# Shaping an antibody against a Micromonospora SH3 domain-containing protein

Our target is an SH3 domain-containing protein from Micromonospora, possibly just one domain of it: MLSLTAAPAHASWHAANVGGSGVNVRDCYHPTNPPWPGTSCRLQATLAPGTAVHVVCQYVGELVNGDTIWDYIVYPGGEGYAADYYLDTHTTWYRMPWVDECDY

Our starting binder is this antibody Fv: VH: EVQLEESGPELVRPGTSVKISCKASGYTDRINWIGWVKQRPGHGFEWIGDINLFFGFTTNNEKFRGKAILTADTSSSTAYMQLSSLTSEDSAVYFCARRQRGTFEYAYWGQGTSVTVSS VL: DIVLTQAAFSNPVTLGASASISCRSSKSLVDSDISPYFYWYLQKPGQSPQLLIYQISNRASGAPDRFSGSGSGTDFTLRISRVEAEDVGVYYCAQSYDGTYTFGGGTKLEIK

The site we will look at includes target strands carrying Asp27, Arg42, His54, Val56, Tyr72, Val74 and Glu79, with Trp13, Tyr29 and Pro76 in loops. HC and LC mark the antibody's heavy and light chains, and unmarked residues belong to the target. Numbering runs sequentially along each chain.

Every structure here is a model, and every effect on binding is computed from it rather than measured. Each step modifies the best design so far, which we call the incumbent.

## Around the loops of both chains

Step 1 combines HC Trp33Arg, HC Phe104Arg, LC Tyr37Trp and LC Gln55Val, and it underperforms in silico. Two aromatic rings give way to positive charges, but neither the starting antibody nor this variant docks reliably, so we have no contacts to explain the result.

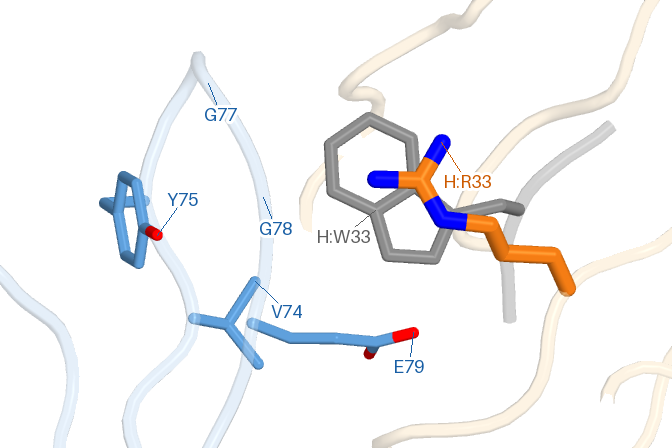
HC Trp33Arg near target Val74, Gly78 and Glu79, with the old side chain gray, the new one orange and the target's residues blue. Here and below, any dashes link polar atoms that lie close in one sampled model; some don't hold up in repeat predictions, and the text doesn't count them.

In step 2, HC Arg30His, HC Arg99Tyr, LC Ile34Tyr and LC Tyr37Glu together give a predicted loss. The net charge moves in the negative direction this time, and the placement stays uncertain.

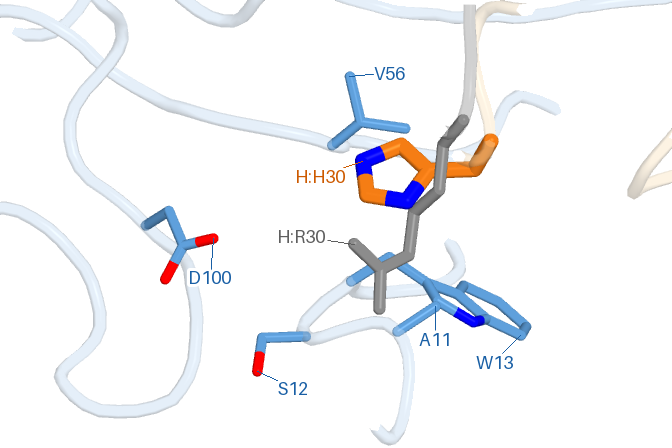
HC Arg30His beside target Ser12, Trp13 and Asp100.

Step 3 brings HC Asn52Arg, HC Phe104Tyr, LC Ser35Thr and LC Gln55Gly, and scores below the incumbent. With several loops changed and no dependable complex, we cannot single out a cause.

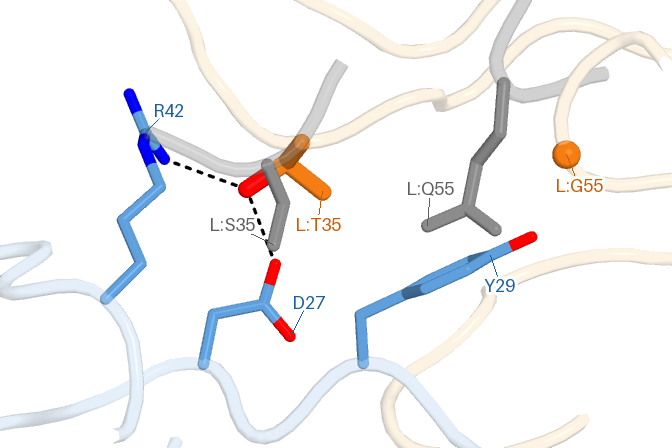
LC Ser35Thr and LC Gln55Gly with target Asp27, Tyr29 and Arg42.

Step 4, HC Arg99Phe alone, is computed to be unfavorable. Trading this charge in CDR-H3 for a ring leaves the binding mode unresolved.

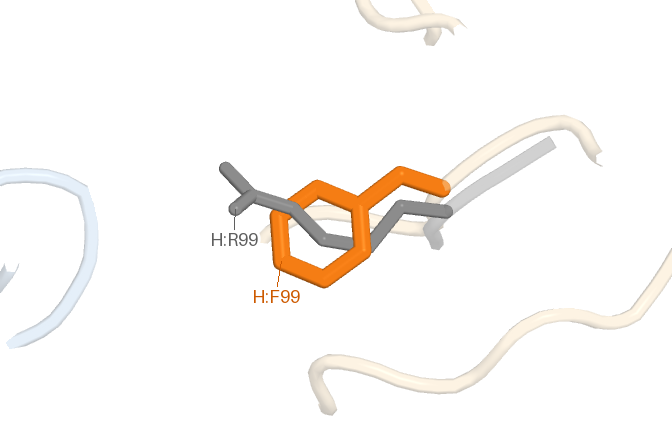
HC Arg99Phe in overlay, with no target residue near enough to draw.

With HC Phe54Ser, HC Phe55Tyr, LC Asp33Tyr and LC Ile34Phe, the step 5 variant is predicted to bind more weakly. Redistributing aromatic rings across CDR-H2 and CDR-L1 still yields no interface we can interpret.

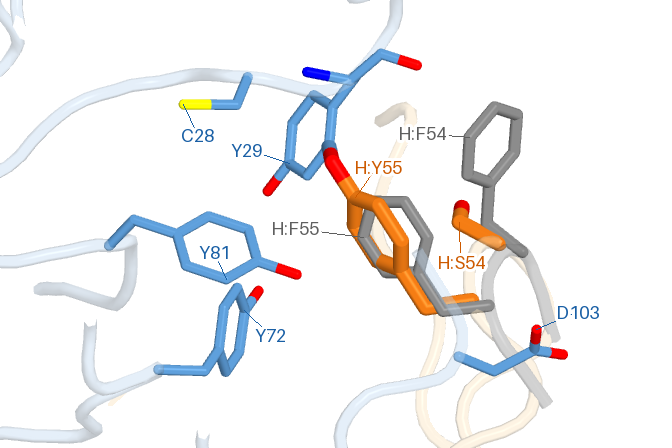
HC Phe55Tyr and HC Phe54Ser overlaid near target Tyr29, Tyr72 and Tyr81.

Step 6 tries HC Gly102Asp, LC Ile34Val, LC Ser35Asp and LC Tyr37Leu, for a predicted loss. The set adds two carboxylates and removes a flexible glycine, without settling where the antibody sits.

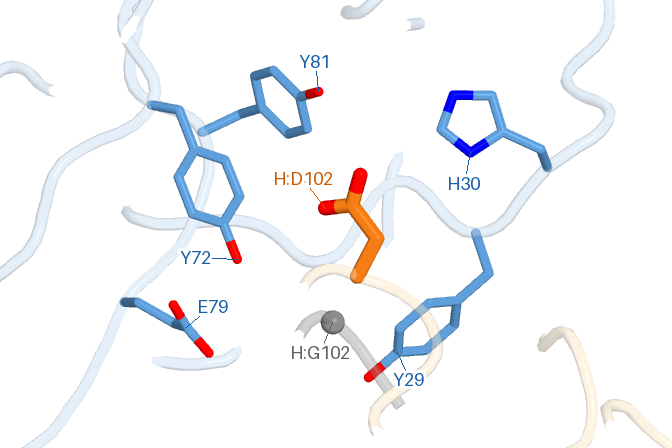
HC Gly102Asp among target Tyr29, Tyr72 and Glu79.

HC Phe57Gly, in step 7, scores below the incumbent. It strips a ring from CDR-H2, though again no trustworthy contacts tell us why that matters. Our incumbent is still the starting antibody.

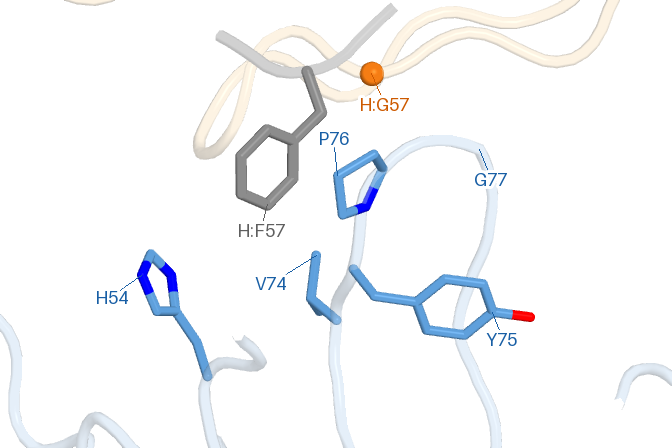
HC Phe57Gly near target His54, Val74 and Pro76.

## CDR-H3 and the surface around Val56

Step 8 makes the substitution HC Arg101Ile, which outperforms the incumbent in silico and is carried forward. Now we have a well-defined complex, in which HC Ile101 rests against Val56, Tyr72, Val74 and Glu79. The arginine has no reliable contacts to compare, but this largely nonpolar patch plausibly suits a compact hydrocarbon better than a long, charged side chain.

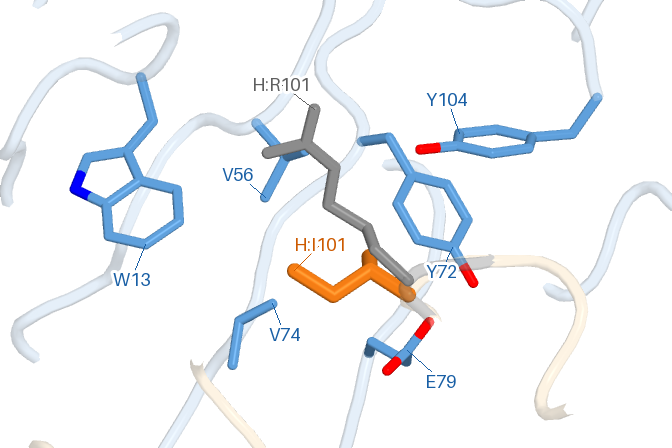
HC Arg101Ile overlaid beside target Val56, Tyr72, Val74 and Glu79.

## CDR-H2 and the stretch from Val74 to Glu79

In step 9, HC Phe57Ile produces a large predicted loss. The incumbent's phenylalanine lies against Pro76, and with isoleucine the docking becomes uncertain again. Flat aromatic faces pair well with proline rings, so hydrophobicity alone is probably insufficient here.

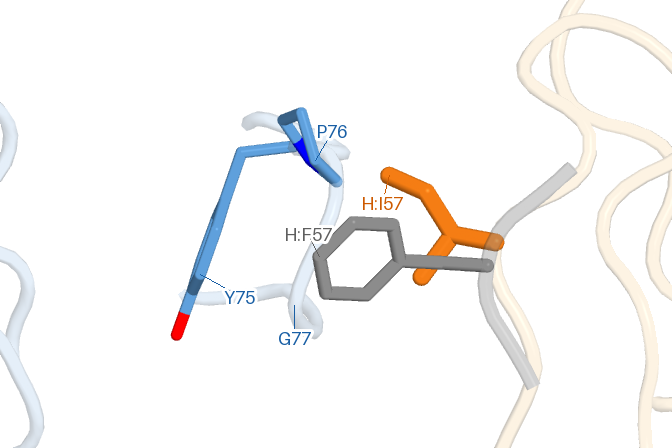
HC Phe57Ile overlaid near target Tyr75, Pro76 and Gly77.

Step 10 joins HC Phe57Val, HC Arg99Asp, HC Ile101Met and HC Thr103Val, and underperforms in silico. This variant also lacks a settled placement. It removes the ring on Pro76, puts an acid where HC Arg99 forms a salt bridge with Glu79, and swaps the packed isoleucine for a more flexible chain. HC Thr103 has no consistent contact to lose. The charge reversal looks costly, but we cannot separate the effects.

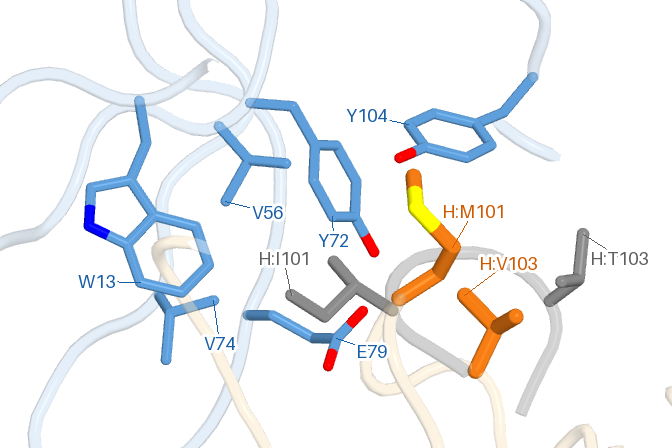
HC Ile101Met and HC Thr103Val overlaid near target Val56, Tyr72 and Glu79.

Step 11, HC Phe57Tyr, scores far above the incumbent and replaces it. The ring keeps Pro76 and now also meets His54, Val74 and Tyr75, while the tyrosine hydrogen-bonds to His54 and the backbone of Ala52. Elsewhere, HC Asn52 gains Val74 and HC Ile101 lets go of Glu79. Compare glycine, isoleucine and valine: this position seems to want a ring, ideally with a hydroxyl to anchor it.

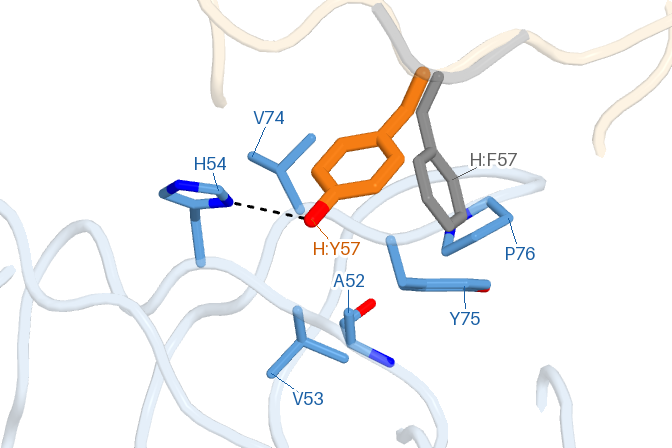
HC Phe57Tyr overlaid among target Ala52, His54, Val74 and Pro76.

For step 12 we have HC Phe55Asn, and the variant is predicted to bind far more weakly. Phenylalanine nestles among Trp13, His54, Val56 and Val74, whereas asparagine offers just a hydrogen bond to the Val56 backbone. The antibody shifts. HC Ile31 picks up Tyr72, but HC Trp33 loses Gly78, HC Asn52 loses Val74, and HC Tyr57 loses its bond to Ala52. The phenylalanine, which we keep, appears to seat its neighbors as well as itself.

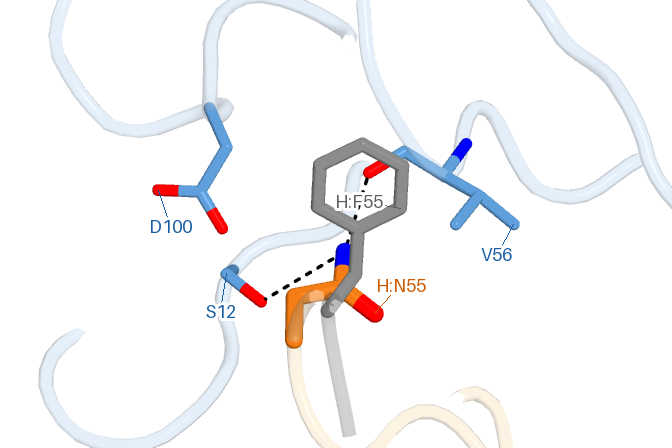
HC Phe55Asn overlaid near target Ser12, Val56 and Asp100.

## CDR-H3, CDR-H1 and the light-chain edge

HC Phe104Tyr, step 13, is computed to be unfavorable. Either ring touches Glu79, so the local contact does not explain it. Farther away, LC Ser35 gains a hydrogen bond to Asp27 and LC Pro36 meets Pro31. Against that, HC Ile101 leaves Val56, and hydrogen bonds from HC Tyr57 to Ala52 and LC Gln55 to Tyr29 disappear. Those losses may outweigh the gains.

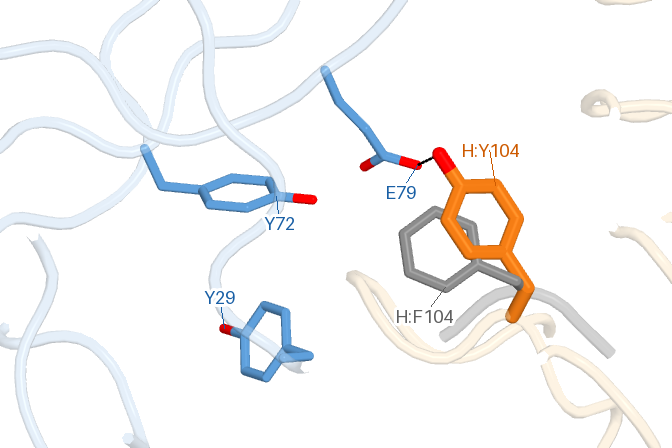
HC Phe104Tyr with target Tyr29, Tyr72 and Glu79.

Step 14 combines HC Ile31Phe, HC Phe104Tyr, LC Gly99Trp and LC Thr100Lys for a predicted gain, and all four are carried forward. In CDR-H1, HC Phe31 retains isoleucine's contact with Val56 and also reaches Trp13. In CDR-L3, where glycine makes no lasting contact, LC Trp99 lies against Asp27, Arg42 and Gln44 and hydrogen-bonds to Asp27. HC Tyr104 only grazes Gln44 and Glu79, and LC position 100 has no regular partner before or after. The added aromatic surface is a likely explanation, although no single substitution can take the credit.

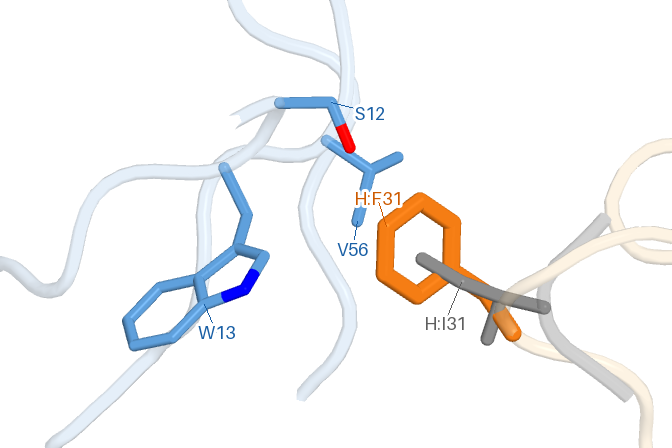
HC Ile31Phe beside target Ser12, Trp13 and Val56.

Step 15, the reversion HC Ile101Arg, scores far below the incumbent. Isoleucine here fits against target Val56, Tyr72 and Tyr104, while arginine merely brushes Tyr72 and Glu79. Glu79 loses both its salt bridge with HC Arg99 and its hydrogen bond to the HC Gly102 backbone, and HC Phe31 loses Trp13. New contacts, HC Tyr57 with Val53 and LC Trp99 with Gly78 and Glu79, apparently cannot compensate. So a nearby acid is not sufficient reason to put a positive charge on a nonpolar patch.

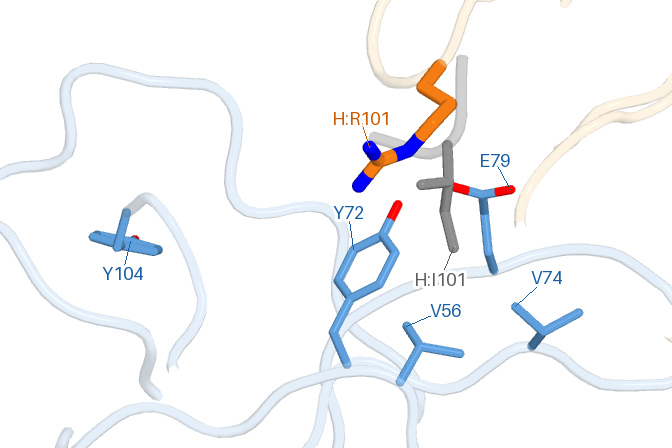
HC Ile101Arg among target Val56, Tyr72, Glu79 and Tyr104.

## The whole interface

The best design comes from step 14 and is predicted to bind far more tightly than the start. It carries HC Ile31Phe, HC Phe57Tyr, HC Arg101Ile, HC Phe104Tyr, LC Gly99Trp and LC Thr100Lys: VH: EVQLEESGPELVRPGTSVKISCKASGYTDRFNWIGWVKQRPGHGFEWIGDINLFFGYTTNNEKFRGKAILTADTSSSTAYMQLSSLTSEDSAVYFCARRQIGTYEYAYWGQGTSVTVSS VL: DIVLTQAAFSNPVTLGASASISCRSSKSLVDSDISPYFYWYLQKPGQSPQLLIYQISNRASGAPDRFSGSGSGTDFTLRISRVEAEDVGVYYCAQSYDWKYTFGGGTKLEIK

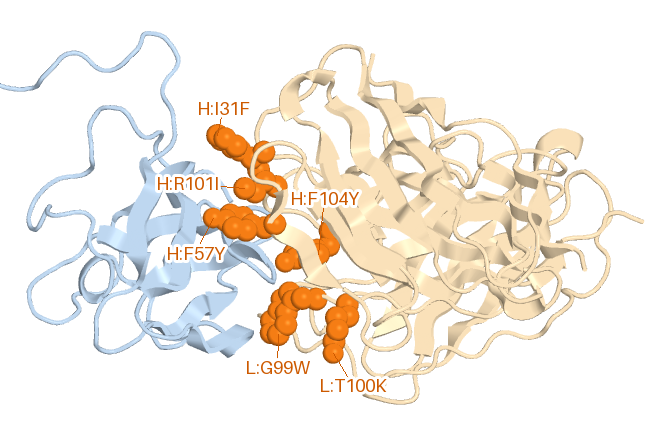
The final complex, with the target pale blue, the antibody pale orange and side chains that differ from the start as orange spheres.

What does this target want? The predictions favor nonpolar cover for Trp13, Val56, Tyr72 and Val74. The clearest evidence supports isoleucine at HC 101, phenylalanine at HC 55, and tyrosine at HC 57, whose ring meets Pro76 while it hydrogen-bonds to His54. Aromatics at HC 31 and LC 99 look useful, but are tested only within a group.

Around that core, the modelled interface pairs Glu79 with HC Arg99, HC Trp33 and the HC Gly102 backbone, Asp100 with HC Arg30, and Asp27 and Tyr29 with light-chain hydrogen bonds. The predictions favor preserving this polar network, and avoiding arginine at HC 101, a small polar residue at HC 55, or loss of the ring at HC 57.